# Mutations in a minibinder designed against SqdX

The target is the SqdX protein from Faecalibacterium.

Target sequence: MEDMTQEQRKKTKEALSRCGQKNWVYGPCNWGWKRAIQLAEEYYREADPGLRGSILQLRYMERRRREEVMDKLNISYSTYQKAHDDLLSTIAVFAAHYGEL

Starting minibinder: MSEREVREEARRIREEARDLEEVGRGALELLRRGAEGGSPEAERIYRSAERVVRSAERLKRENPRRYEKAKGPIRVLLIELLREMAEALRREEQ

This is the structural model for those sequences.
Amino acid sequence: MEDMTQEQRKKTKEALSRCGQKNWVYGPCNWGWKRAIQLAEEYYREADPGLRGSILQLRYMERRRREEVMDKLNISYSTYQKAHDDLLSTIAVFAAHYGEL
Amino acid sequence: MSEREVREEARRIREEARDLEEVGRGALELLRRGAEGGSPEAERIYRSAERVVRSAERLKRENPRRYEKAKGPIRVLLIELLREMAEALRREEQ
């Protein structure tokens, strides 16, 4: 619940990058991270599918570059960064519950 | 206390637009009662919920704008903790 530290932000972003891959070659995504990301997907499907939910899908599940995501969503860098930080914070909240942070 | 009672509270939180502080207080009381049964799992769930609620209260005091953004995720987490407690109580009945 507290403000996410830079280290927690980094760990969350790395986990999200790993766990969004269908064919991760070097081992499975930890169950706790997978569950945390799943909860975030479910949450944003209802709360904000058009921005934060779309960033989760396009950037991490489909692995598109940030600039492509910004173009597809027609948003500024500032808007993208704020929404992206919110997405990471949400996942970090769930991940802490599952013992990953 | 029964798994049914806990599961019904999780449903009400999901379906009703109640204030998060009220939701947190009610969930904690129900989870505390569940933990009185004594299983290690139920105790862990209660302590996790206690940390969630305390952290949310601190966030509200110290960073209200961030708190407003976190309310949705905190509500989801409280629902999940209640579901975990309901399952723990179900296992104890077997």

All structures and binding outcomes described here are computed, and would need experiments to confirm them.

## Step 1: K69R

The K69R variant is predicted to bind about as strongly as the starting design. In binder helix 4, Lys69 forms a salt bridge with target Asp86, and arginine preserves it, suggesting that either positive side chain serves. Binder Val52 loses contact with target Met1 at no apparent cost. The starting design is retained.

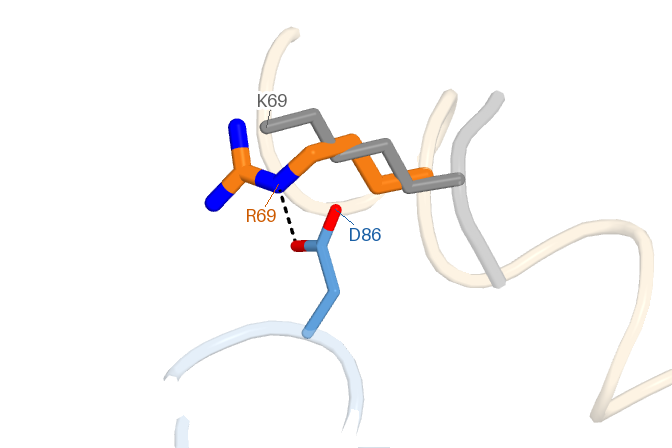
K69R beside target Asp86, with the old side chain in gray, the new one in orange and the target in blue. These views use one predicted model apiece and draw its polar contacts as dashes; a bond that most other predictions lack is treated as absent in the text.

## Step 2: S55M and R58E

Compared with the starting design, the binder carrying S55M and R58E shows a loss of predicted affinity. In binder helix 3, Met55 touches target Met1 as serine did, although the Val52 contact disappears. Glu58 gives up arginine's salt bridge to target Glu2. Reversing a charge near this acidic residue is a plausible cause, but neither mutation is tested alone.

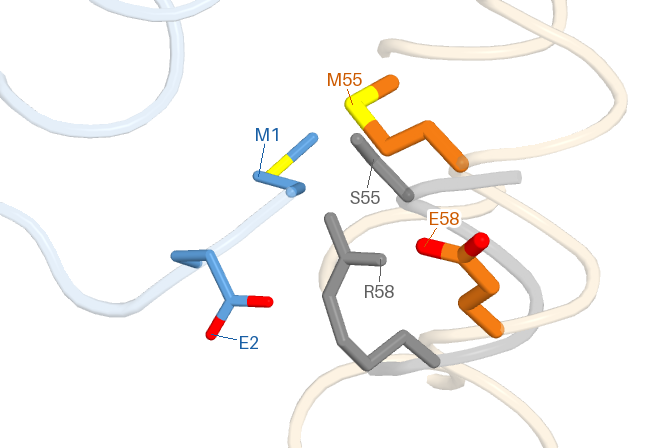
S55M and R58E with target Met1 and Glu2.

## Step 3: K69R and E84W

Consider K69R with E84W, a pair that greatly worsens modelled binding. Binder Arg69 again pairs with target Asp86, while Trp84 in helix 4 lies against target His97 without the hydrogen bond that glutamate made. Since K69R alone is neutral, E84W is the likely cause: aromatic bulk seems a poor substitute for this polar interaction.

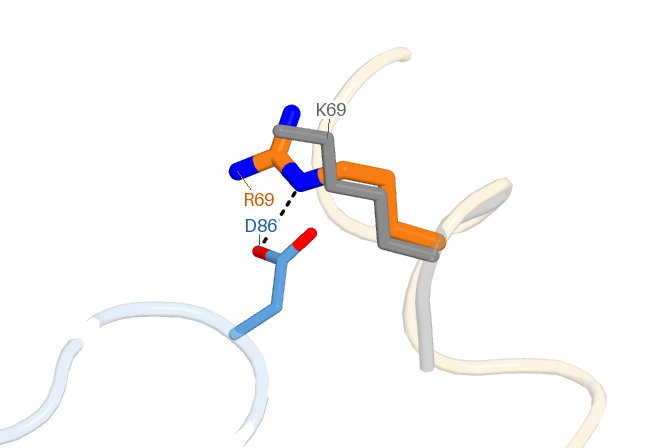
K69R with target Asp86.

## Step 4: E62V and V76H

The variant with E62V and V76H is predicted to be affinity-enhancing, and becomes the best design so far. In binder helix 4, Val76 touched target Tyr43 and Phe94, whereas His76 meets target Leu39, Glu42 and Tyr43. A polar ring may suit this partly hydrophobic, partly charged patch. Binder Glu84 gains a hydrogen bond to target Tyr98, although binder Glu80 now lies near the target's similarly charged Glu42, and binder Val52 leaves target Met1. Position 62 in helix 3 has no stable target contact before or after, but its contribution cannot be separated. Both mutations are carried forward.

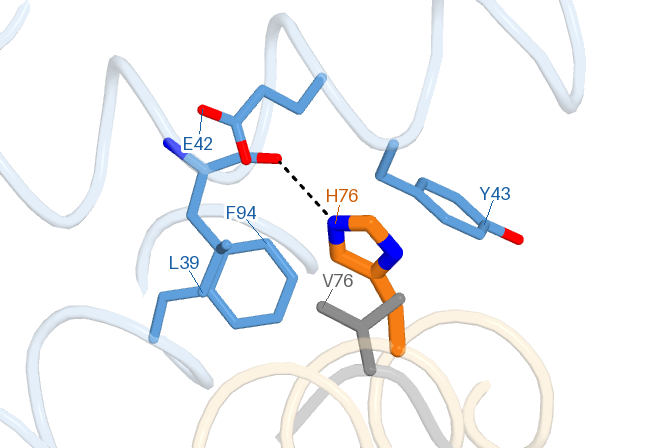
V76H among target Leu39, Glu42, Tyr43 and Phe94.

## Step 5: S55A and H76A

In the models, the S55A and H76A variant binds far less strongly than the best design so far. Binder Ala55 still reaches target Met1, but Ala76 keeps only target Tyr43, giving up Leu39 and Glu42. The lost reach at position 76 is the more visible explanation, though S55A may contribute.

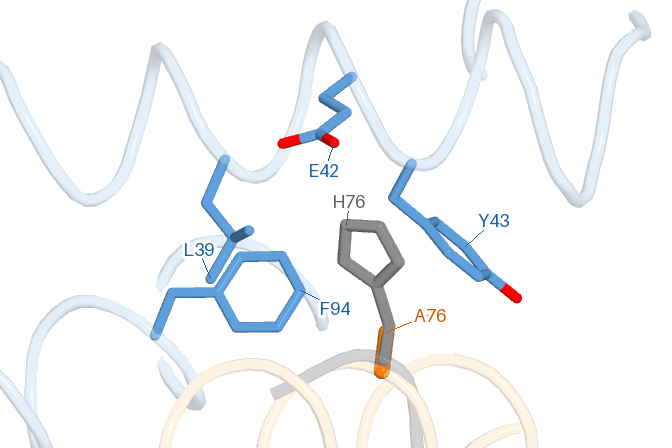
H76A with target Leu39, Glu42, Tyr43 and Phe94.

## Step 6: L81I

Relative to the best design so far, the binder carrying L81I shows a large gain in computed affinity. Leucine and isoleucine at this helix 4 position both rest against target His97, so the contacts do not explain the gain. Isoleucine branches closer to the backbone and may simply fit better. L81I joins E62V and V76H in the best design so far.

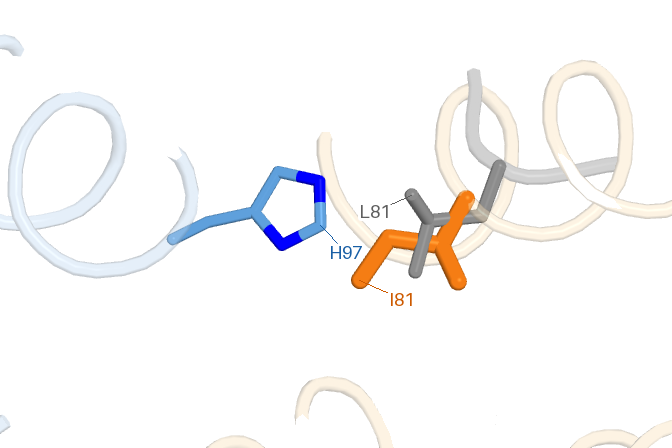
L81I next to target His97.

## Step 7: R58M and H76S

Together, R58M and H76S sharply worsen predicted binding. Binder Met58 loses arginine's packing and salt bridge with target Glu2, and Ser76 retains only target Tyr43. Binder Ser55 also parts from target Met1, and a salt bridge from binder Arg83 to target Glu42 disappears. The result echoes steps 2 and 5, suggesting that charge at 58, reach at 76, or both are valuable.

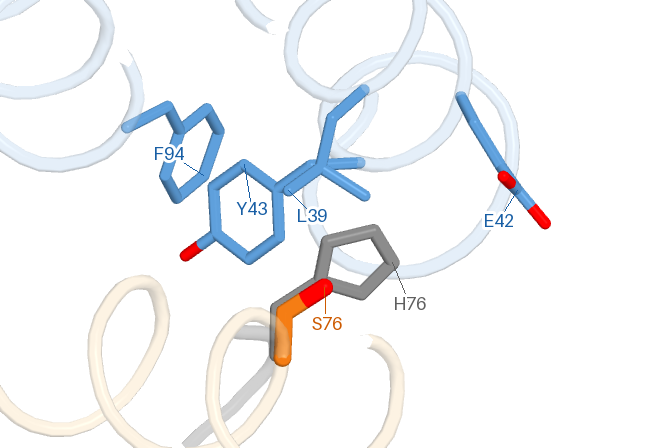
H76S with target Leu39, Glu42, Tyr43 and Phe94.

## Step 8: R66K and I81N

The R66K and I81N variant is computed to be strongly affinity-lowering. In binder helix 4, Lys66 still touches target Asp3 but lacks arginine's salt bridge, despite having the same charge. Binder Asn81 exchanges nonpolar contact with target His97 for a hydrogen bond, which may not repay the cost of removing water from an amide. Binder Ser55 also loses target Met1. Either mutation could be responsible.

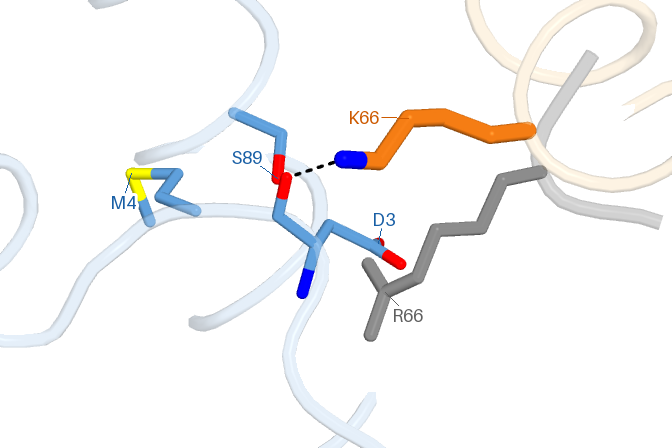
R66K with target Asp3, Met4 and Ser89.

## Step 9: A70L

The A70L variant is expected to bind about as strongly as the best design so far. Ala70 in binder helix 4 has no persistent target contact, while leucine reaches target Ser89 and Val93, and binder Arg66 gains a hydrogen bond to that serine. Added contacts thus need not raise predicted affinity, and the mutation is not kept.

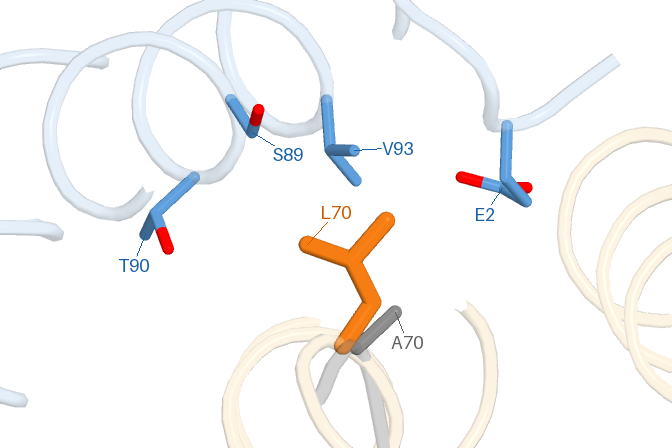
A70L with target Glu2, Ser89, Thr90 and Val93.

## Step 10: G38A

Against the best design so far, the binder carrying G38A shows a loss of modelled affinity. Position 38 lies in a binder loop, and neither residue steadily touches the target, so contacts offer no explanation. Glycine may permit a loop conformation that alanine strains.

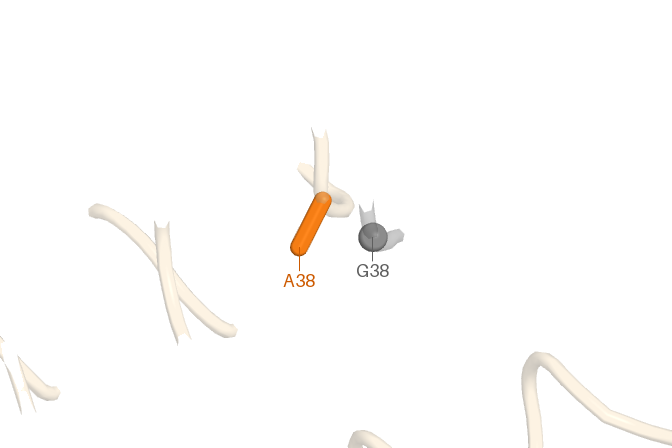
G38A, with no target residue near enough to be drawn.

## Step 11: G34A

Consider G34A, which leaves predicted binding essentially unchanged and is not carried forward. This position in binder helix 2 makes no lasting target contact with either residue, and helices generally accommodate alanine well. The salt bridge between binder Arg83 and target Glu42 is lost, suggesting that it is dispensable.

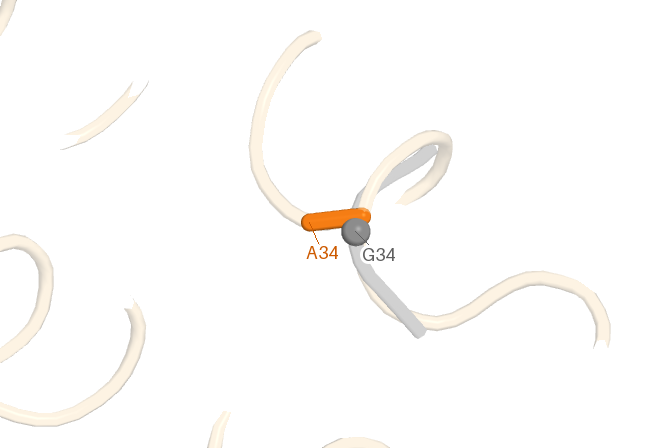
G34A, with no target residue close enough to appear.

## Step 12: L77M and I81V

The combination of L77M and I81V is predicted to be strongly affinity-lowering. In binder helix 4, Met77 keeps leucine's contacts with target Phe94 and His97 and adds Leu39, while binder Val81 still touches the same histidine. These contacts do not account for the decline. Methionine's flexibility or valine's smaller volume could loosen the fit.

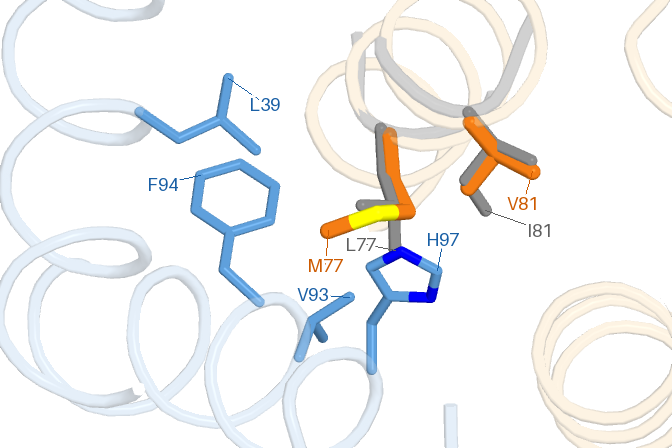
L77M and I81V with target Leu39, Val93, Phe94 and His97.

## Step 13: K69Q and L77I

It seems from the predictions that the K69Q and L77I variant binds much less strongly than the best design so far. The binder's uncharged Gln69 loses the salt bridge to target Asp86, while Ile77 remains against target Phe94 and His97. Binder Arg83 also releases target Glu42, a loss tolerated in step 11. The missing charge at 69, the altered shape at 77, or both may be responsible.

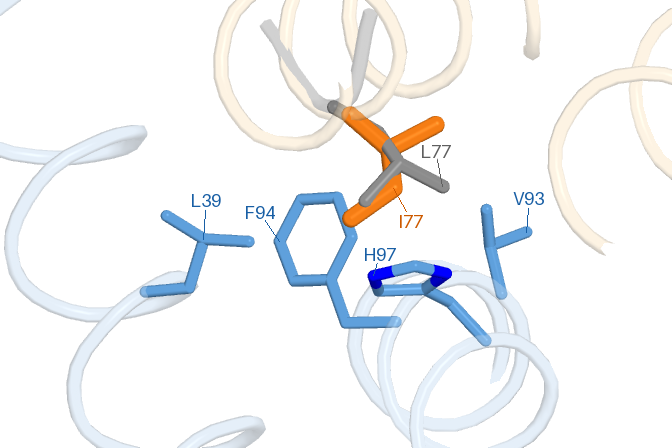
L77I with target Leu39, Val93, Phe94 and His97.

## Step 14: L59K and E84N

Compared with the best design so far, the binder carrying L59K and E84N shows lower computed affinity. Leu59 in binder helix 3 lay against target Met1 and Glu2, and binder Glu84 hydrogen-bonded to target His97 and Tyr98. Neither replacement holds a target contact. Binder Ser48 also loses its hydrogen bond to target His97, and binder Arg66 its packing against target Asp3. Separate patches are disturbed, and either could explain the outcome.

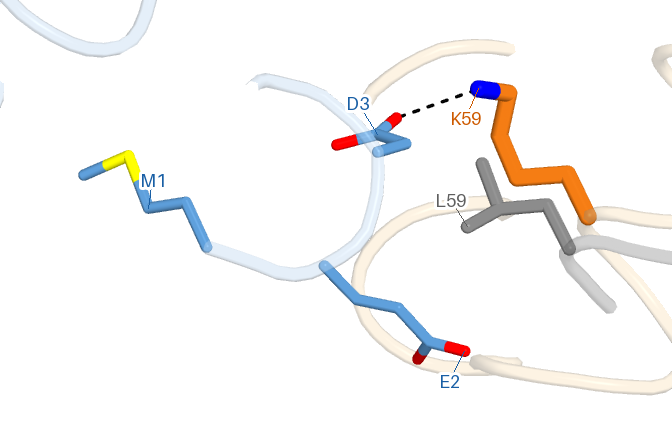
L59K with target Met1, Glu2 and Asp3.

## Step 15: K69H and L77Y

Consider K69H with L77Y, a pair that greatly worsens predicted binding. The complex cannot be modelled reliably, so the new contacts are unknown. Histidine, being mostly uncharged, may replace lysine poorly opposite target Asp86, and tyrosine may be too bulky where leucine met target Phe94 and His97.

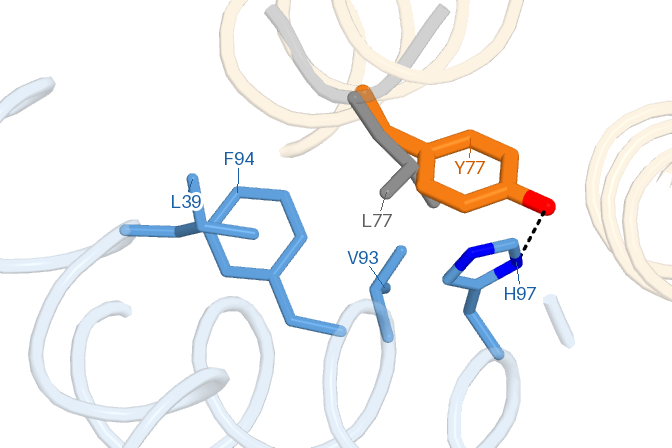
L77Y with target Leu39, Val93, Phe94 and His97.

## Step 16: S48A and E84H

The S48A and E84H variant is modelled as affinity-lowering. Ala48 in binder helix 3 lacks the hydroxyl that bonded to target His97 and now only grazes it. Binder His84 loses glutamate's hydrogen bonds to target His97 and Tyr98 and finds no stable partner. Loss of this polar network probably explains the decline, though each mutation's share is unknown.

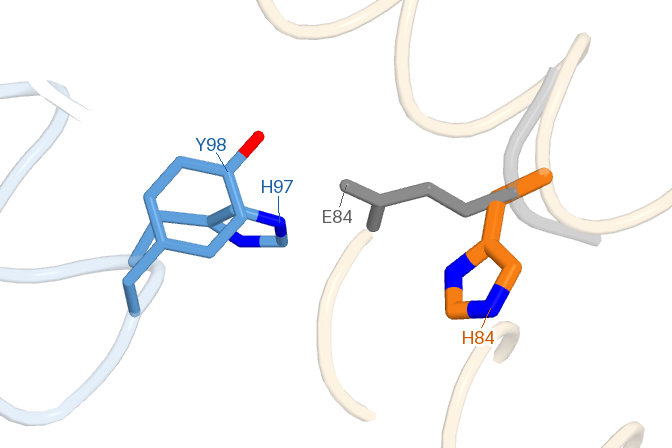
E84H with target His97 and Tyr98.

## The resulting design and what SqdX asks of a binder

The best design overall carries E62V, V76H and L81I. It is predicted to bind far better than the starting design, and its interface is modelled with confidence.

Final sequence: MSEREVREEARRIREEARDLEEVGRGALELLRRGAEGGSPEAERIYRSAERVVRSAERLKRVNPRRYEKAKGPIRHLLIEILREMAEALRREEQ

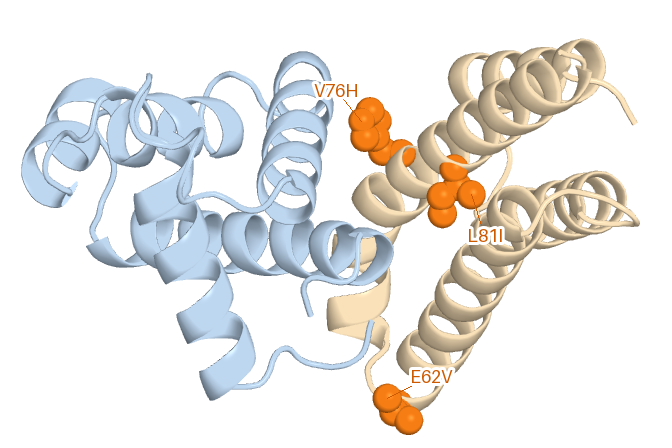
The final complex, with the target in pale blue, the binder in pale orange and the side chains changed by E62V, V76H and L81I as orange spheres.

The predictions favor an interface carried mainly by binder helix 4. Its Pro73, never varied here, and Leu77 cover the surface around target Phe94, while its His76 spans target Leu39, Glu42 and Tyr43. Target His97 appears best served by both nonpolar and polar binder partners: Ile81, the only gain traced to a single mutation, and the hydrogen-bonding Ser48 and Glu84.

Around this center, the favored design sets positive binder residues Arg58, Arg66 and Lys69 opposite target Glu2, Asp3 and Asp86, respectively, with arginine also tolerated at 69. Binder Glu80 pairs with target Arg35, and the binder's hydrophobic Leu59 and Ile74 meet target Met1.

The predictions disfavor replacing the binder's loop Gly38 with alanine. They also argue against shrinking position 76, replacing Leu77 or Glu84, making position 81 smaller or polar, placing a charge at 59, and breaking the salt bridges at 58, 66 or 69, although these cautions rest on paired mutations and are less certain for any one position.